# Substitutions in a minibinder against a cupin domain protein

The target is an (S)-ureidoglycine aminohydrolase cupin domain-containing protein from Alphaproteobacteria: MSAPETGLFNPNPSDNWKPVEGSPTMKTWLEFQTADKTMVTGTWHSTTGTWHSENTPYHEYIYLIAGAIELTADGGETVSVKAGDAFMVEAGFTGTWKVTEPVQKRFCLRLA

The starting minibinder has 73 residues: MKFTVKTFDKNGKLLVKGEFEIDHKPSRLSLIWIAHHAGSSPEDTYKVFDKDGKLIEELNYKEFLEWFESLLN

Here is the predicted structure of the unmutated complex.
Amino acid sequence: MSAPETGLFNPNPSDNWKPVEGSPTMKTWLEFQTADKTMVTGTWHSTTGTWHSENTPYHEYIYLIAGAIELTADGGETVSVKAGDAFMVEAGFTGTWKVTEPVQKRFCLRLA
Amino acid sequence: MKFTVKTFDKNGKLLVKGEFEIDHKPSRLSLIWIAHHAGSSPEDTYKVFDKDGKLIEELNYKEFLEWFESLLN
């Protein structure tokens, strides 16, 4: 059981998403939420650049509509994904998202 | 609802700019996404702009989390 009873997001100051290369910007649409509020779907756009995510706080299933990303877990191997690919980023992921072509992704989040 | 969050470090440098639109009543999961993507450390400050670009909140880290918590109500 995580700390959802407090009403807080259980934020940890180190659990962040921030640019580490270039000046990427993003837009998010949180579109659909299941009735039990355990899953959310949406769309995310990013310009080119590199983001680092620390301790991703949800499981995320992704379909890339457009663009290309190099995903590298800290200390791990790089995986390249591009338009037409579907993949999962699990809760706890700590690593970089290098956006090499402007990205449009559809996603589905699940509570960890 | 639609808003933009700009996150600044202790020296006033812009760290993260994110535009967010929520098409449902905010829930814990939707707000976790936004809080994560706003970027943060305890030294950061946050400016929130409404859909028209008007500054509506200037918050430190604790206040930012409290502002998100208030959206659940």
């Amino acid at each position: 059981m995580s700390a959802p009873e407090t009403g807080l997001f259980n934020p940890n100051p180190s659990d962040n998403w921030k640019p580490v290369e270039g000046s990427p910007t993003m837009k998010t649409w949180l579109e659909f939420q299941t009735a039990d509020k355990t899953m959310v779907t949406g769309t995310w756009h990013s310009t080119t650049g590199t983001w680092h995510s620390e301790n991703t706080p949800y499981h995320e299933y992704i379909y890339l509509i457009a663009g290309a990303i190099e995903l590298t877990a800290d200390g791990g191997e790089t995986v390249s994904v591009k338009a037409g690919d579907a993949f999962m980023v699990e809760a706890g992921f700590t690593g970089t998202w290098k956006v090499t072509e402007p990205v449009q992704k559809r996603f589905c989040l699940r509570l960890a | 609802m639609k808003f933009t969050v700009k996150t600044f470090d202790k020296n006033g440098k812009l760290l993260v700019k994110g535009e967010f639109e929520i098409d449902h009543k905010p829930s814990r999961l939707s707000l976790i996404w936004i809080a994560h993507h706003a970027g943060s450390s305890p030294e950061d400050t946050y400016k929130v702009f409404d859909k028209d670009g008007k500054l509506i909140e200037e918050l430190n880290y604790k206040e930012f989390l409290e502002w998100f918590e208030s959206l659940l109500n």

The binder's second strand pairs with the target's backbone at M26, T28 and L30. Its first helix lies across a largely hydrophobic target surface that includes W17, V40, W44, Y58, F107 and L109, while its second helix reaches the target loop around L8, F9 and P13.

All structures and binding effects here are computed rather than measured, and may be mistaken. Each round alters the parent sequence, meaning the best binder so far, and is compared with it.

## H to N at position 24

Binder H24 sits in a loop against target L30 and Q33. What happens with asparagine there?

The variant ranks far worse, and its placement on the target is uncertain. Asparagine can still form hydrogen bonds, but probably cannot fill the space of the ring.

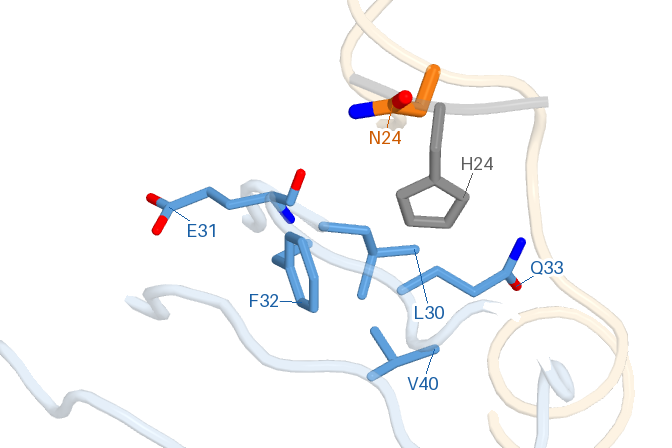
H to N at position 24 on the parent's pose, with the old side chain gray, the new one orange and target residues, including L30 and Q33, blue. Here and below, any dashes link polar atoms that lie close in one sampled model; the discussion ignores those that don't recur across predictions.

## G to N at position 39

Binder G39, in a loop, only grazes target N16 and W17. How does adding a side chain play out?

It ranks far worse, with no dependable binding geometry. The loop may need glycine's backbone freedom or its small size.

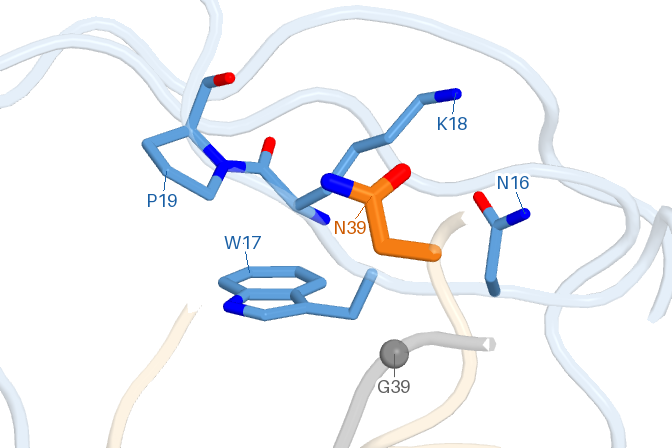
G to N at position 39 on the parent's pose, near target N16 and W17.

## A to E at position 35

In the first helix, binder A35 lightly contacts target F9. What does glutamate do?

This substitution ranks worse. E35 just brushes target N10, and binder L31 and I32 lose contact with target F9. The strand pairing also shifts, and binder K17 gains a salt bridge to target D15. A charge beside the aromatic ring plausibly disturbs hydrophobic packing.

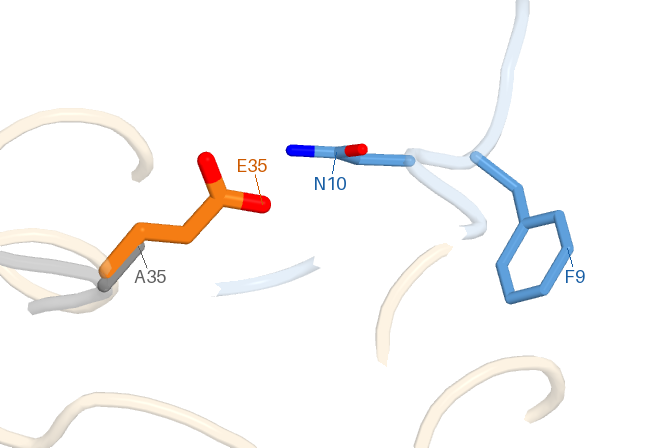
A to E at position 35, with target F9 and N10.

## V to L at position 16 and E to N at position 19

Binder V16 rests on target P19. Along the same strand, E19 pairs with the backbone of target M26 and T28 and forms a salt bridge with K27. How do leucine and asparagine fare?

Together they rank far worse, and no reliable complex emerges. Lost charge pairing or a less stable strand could be responsible, but the two effects cannot be separated.

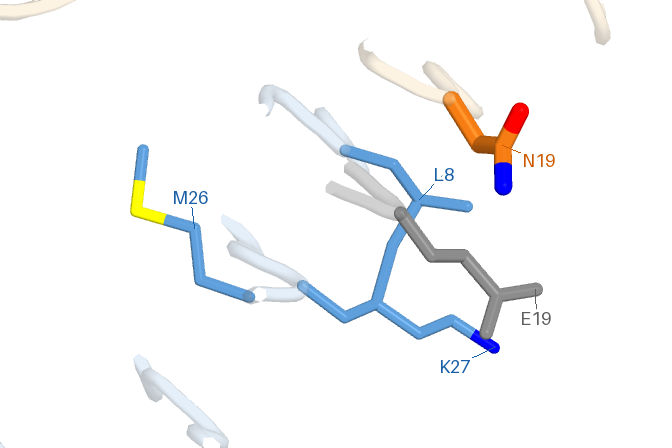
E to N at position 19, with target L8, M26 and K27.

## E to M at position 21 and R to S at position 28

Binder E21 pairs with target T28 and L30, and both touches and hydrogen-bonds to W29. In the first helix, binder R28 bonds to the backbone of target L8. What follows from replacing both?

The pair ranks far worse, leaving the binder's position unresolved. Either substitution may remove a useful side-chain hydrogen bond.

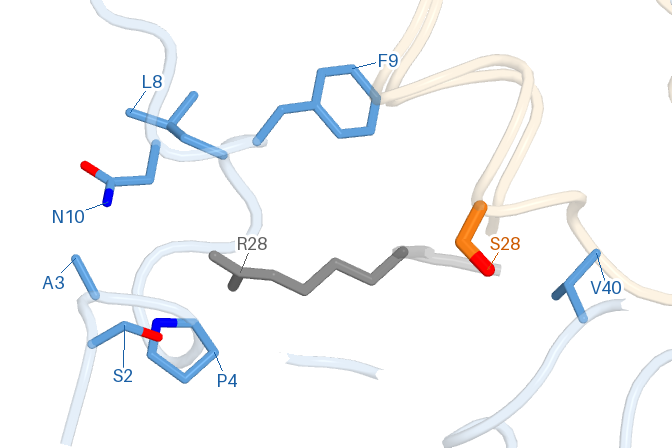
R to S at position 28 on the parent's pose, near target L8 and F9.

## H to F at position 36

Binder H36, in the first helix, nestles among target N16, W17 and P57, with hydrogen bonds to S53 and the backbones of D15 and W17. How does a different ring compare?

Phenylalanine ranks far worse and yields no trustworthy placement. This partly polar site probably needs histidine's ring nitrogens.

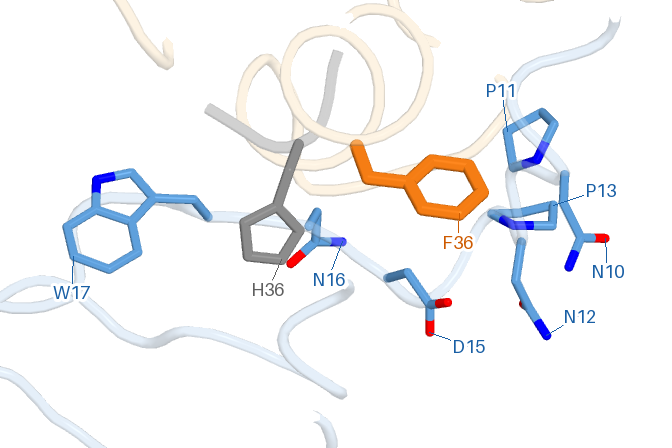
H to F at position 36 on the parent's pose, near target D15, N16 and W17.

## F to L at position 68

Binder F68, in the second helix, leans on target F9. What is the effect of leucine?

The design ranks better and becomes the parent sequence. L68 still meets target F9, while binder R28 now packs against target L8 and binder Y61 hydrogen-bonds to target N16. A smaller hydrophobe may let the helices settle against the target loop.

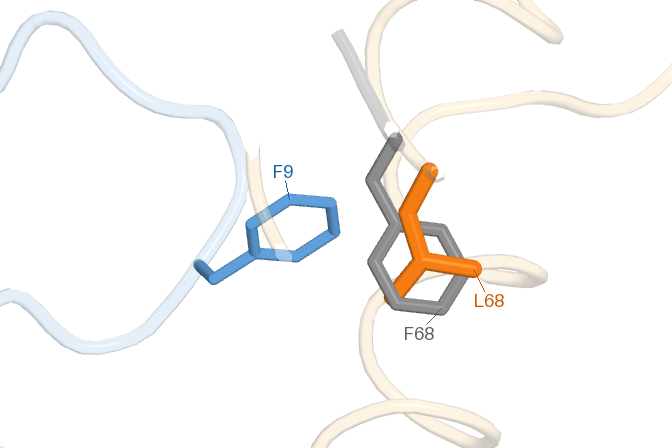
F to L at position 68, with target F9.

## W to S at position 33 and L to D at position 68

From the first helix, binder W33 contacts target T28, L30, W44, Y58, E60, F107 and L109, and hydrogen-bonds to T28. Binder L68 touches target F9. What if both become polar?

The result ranks far worse, without a credible docked arrangement. Both substitutions remove hydrophobic surface, so either could explain it.

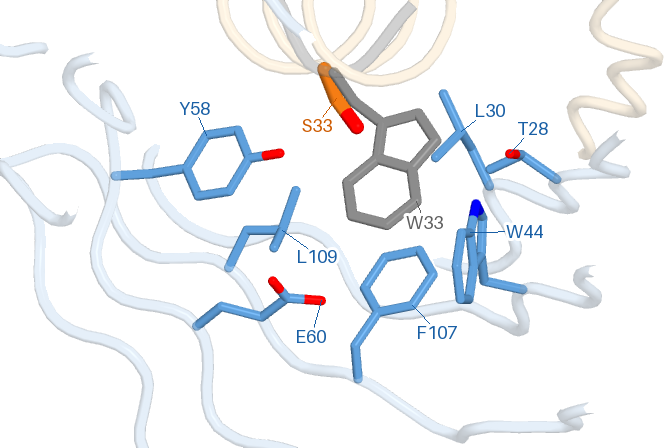
W to S at position 33, with target residues including W44, Y58 and F107.

## I to W at position 22

Binder I22 lies in the strand against target L30. Does a much larger side chain matter?

The ranking is about the same, and the parent sequence stays. W22 keeps the contact, but binder D23 and H24 lose interactions with target L30, while binder S27 gains a backbone hydrogen bond to target Q33. These shifts may offset each other.

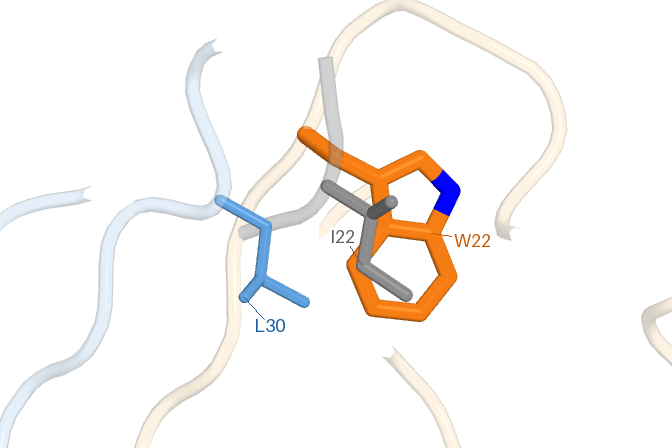
I to W at position 22, with target L30.

## W to F at position 33

Binder W33 fills the pocket around target W44, Y58 and F107 and bonds to T28. How does phenylalanine do?

It ranks about level and is not kept. F33 still contacts target T28, L30, Y58, F107 and L109, but loses W44, E60 and the hydrogen bond. Binder H36 also loses its bond to target S53. Aromatic filling appears to be the pocket's main need.

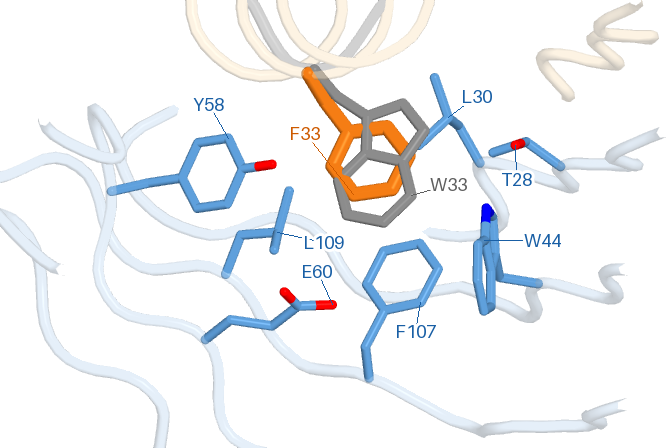
W to F at position 33, with target residues including T28, Y58 and F107.

## Y to N at position 61

In the second helix, binder Y61 touches target P13 and hydrogen-bonds to N16. Where does asparagine rank?

It ranks better and is carried forward. N61 makes no lasting target contact, but binder V16 now reaches target W51 and binder S41 bonds to target K18. Removing the ring may allow a small repositioning, though the local contacts do not explain the gain.

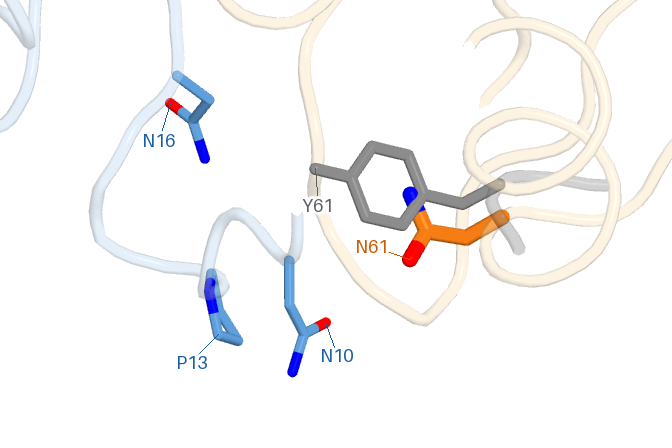
Y to N at position 61, with target N10, P13 and N16.

## D to L at position 23 and D to Y at position 44

Both aspartates are in binder loops. D23 pairs with the backbone of target L30 and touches E31, while D44 skims target K18. What comes of removing both charges?

The combination ranks better and becomes the parent sequence. L23 keeps the same contacts, and Y44 only brushes target D15. Binder H24 gains contact with target V40, and binder S40 a backbone bond to target D15. Less repulsion near acidic target residues is plausible, but neither substitution can be credited alone.

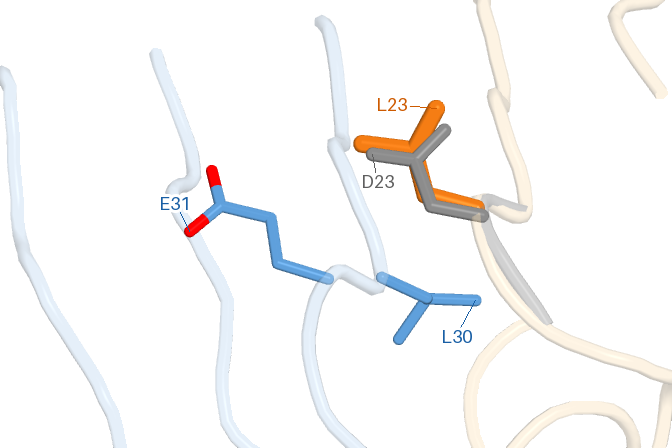
D to L at position 23, with target L30 and E31.

## L to F at position 68

Binder L68 still contacts target F9. What does restoring phenylalanine do now?

The reversal ranks far worse, with no well-defined complex. This agrees with the earlier preference for leucine, and the intervening substitutions may have left even less room for a ring.

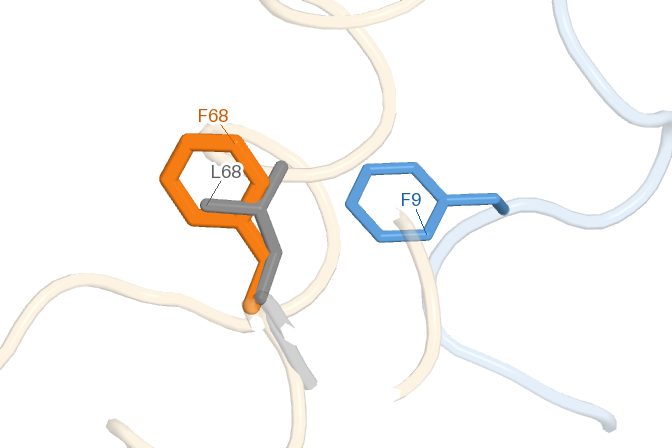
L to F at position 68 on the parent's pose, with target F9.

## W to F at position 33 and H to F at position 36

Binder W33 occupies the aromatic pocket, and H36 touches target N16, W17 and P57 and bonds to S53. How do two phenylalanines fare?

They rank far worse. F33 moves to target T41 and C108, and F36 has no consistent partner, suggesting a displaced binder. The single substitutions, though made in earlier parent sequences, point to position 36 as the likelier cause.

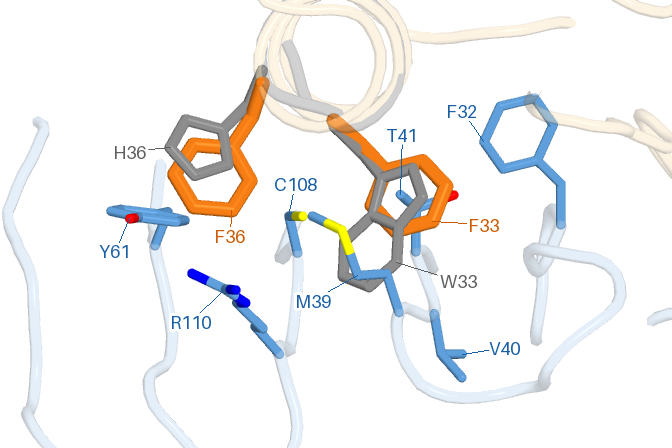
W to F at position 33 and H to F at position 36, with the old binder laid onto the new pose near target T41 and C108.

## A to I at position 35

Binder A35 now rests on target F9, and its backbone bonds to target N16. What does a larger hydrophobe change?

The design ranks much the same, so alanine stays. I35 contacts target L8, while binder L68 loses target F9. Given the glutamate result, this position seems to accept nonpolar bulk more readily than negative charge.

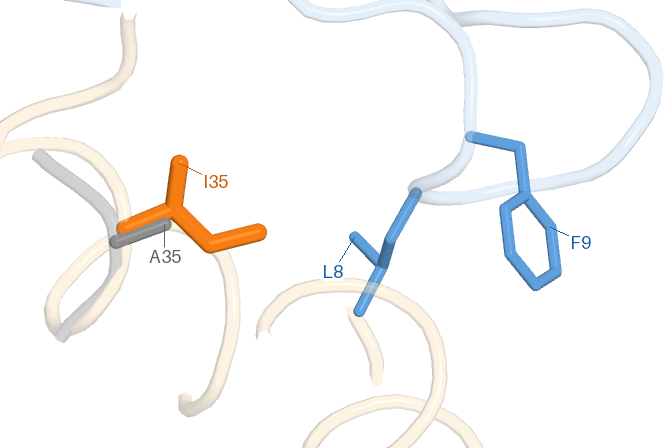
A to I at position 35, with target L8 and F9.

## E to F at position 19 and L to W at position 68

Binder E19 pairs with target M26 and T28 and lies along K27, while binder L68 meets target F9. What happens with aromatics at both?

This variant ranks far worse and cannot be placed with confidence. Crowding at position 68 would fit the phenylalanine results, but losing glutamate beside a target lysine may also contribute.

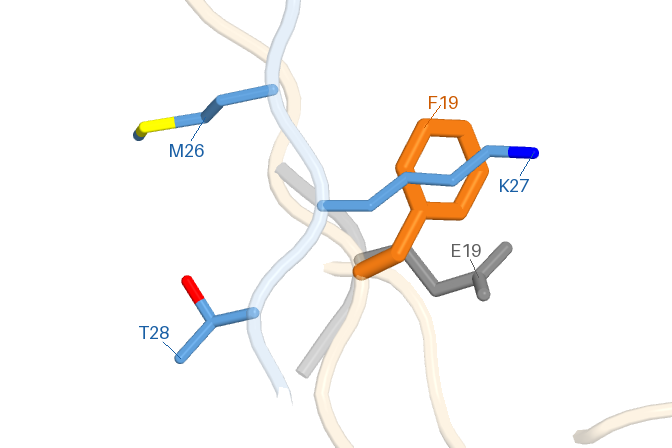
E to F at position 19 on the parent's pose, with target M26, K27 and T28.

## I to K at position 34 and G to T at position 39

Binder I34, in the first helix, touches target L30, and binder G39 sits at the edge of target N16 and W17. How do lysine and threonine compare?

The pair ranks far worse, and the binding mode is unclear. Glycine's loss may suffice, as with asparagine earlier, although a charge against leucine could also be costly.

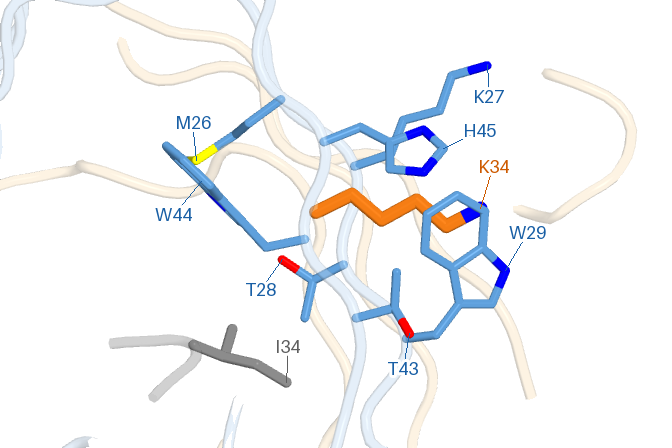
I to K at position 34 on the parent's pose, with target residues including T28 and W44.

## F to Y at position 20

Binder F20, in the strand, lies against target T28. Does an added hydroxyl make a difference?

The ranking hardly moves, and phenylalanine is retained. Y20 makes the same contact, presumably through the ring the two share.

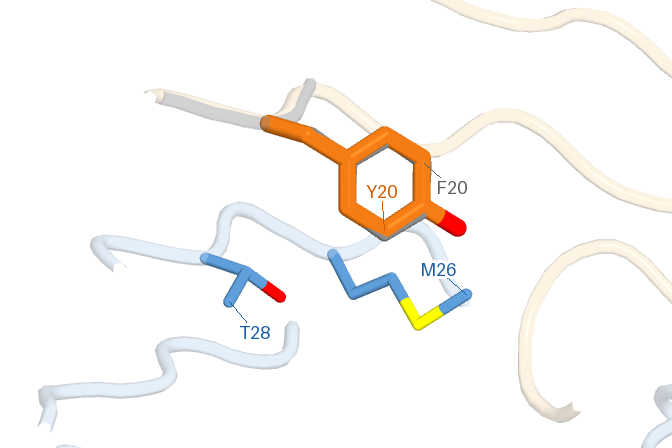
F to Y at position 20, with target M26 and T28.

## E to L at position 21 and S to L at position 40

Binder E21 pairs with target T28 and L30 and touches W29. Binder S40, in a loop, hydrogen-bonds to target P13, D15 and N16. What do two leucines bring?

They rank far worse, with no settled placement. Leucine cannot reproduce serine's side-chain bond to the target P13 backbone, which may matter, but position 21 could share the blame.

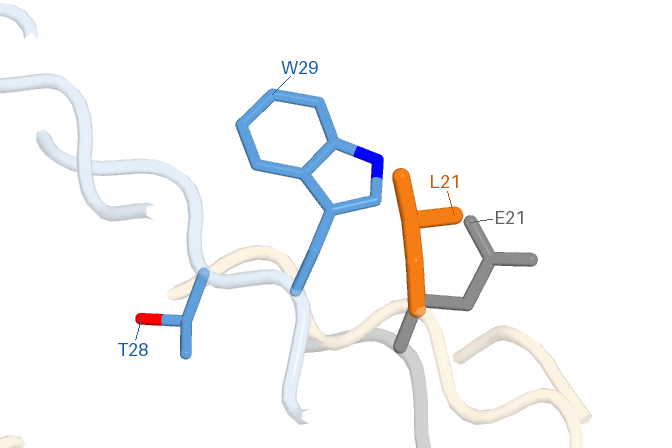
E to L at position 21 on the parent's pose, with target T28 and W29.

## What this target wants from a binder

The best design carries D to L at position 23, D to Y at position 44, Y to N at position 61 and F to L at position 68. It ranks far better than the start, and its interface is predicted with confidence.

Its sequence is: MKFTVKTFDKNGKLLVKGEFEILHKPSRLSLIWIAHHAGSSPEYTYKVFDKDGKLIEELNNKEFLEWLESLLN

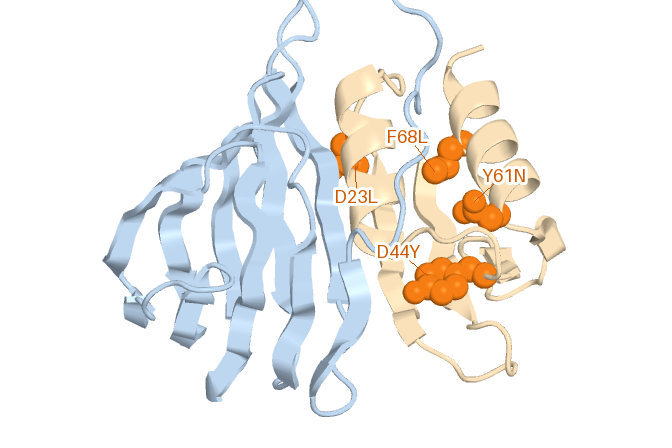
The final complex, with the target pale blue, the binder pale orange and side chains that differ from the start as orange spheres.

The predictions favor a binder whose backbone, from positions 17 to 23, pairs with target M26, T28 and L30, beside a helix that covers the hydrophobic face with binder L29, I32, W33 and I34. Position 33 accepts either tryptophan or phenylalanine. Histidine is favored at binder positions 24 and 36, glycine at 39, asparagine over tyrosine at 61, and leucine at 68 against target F9. Binder L23 and Y44 are favored as a pair over two aspartates, while positions 20, 22 and 35 tolerate the larger uncharged residues tried.

The predictions argue against asparagine at binder positions 24 or 39, negative charge at 35, a nonpolar ring at 36 and aromatic bulk at 68. They also suggest keeping binder V16, E19, E21, R28, I34 and S40, although the evidence for these comes only from paired substitutions.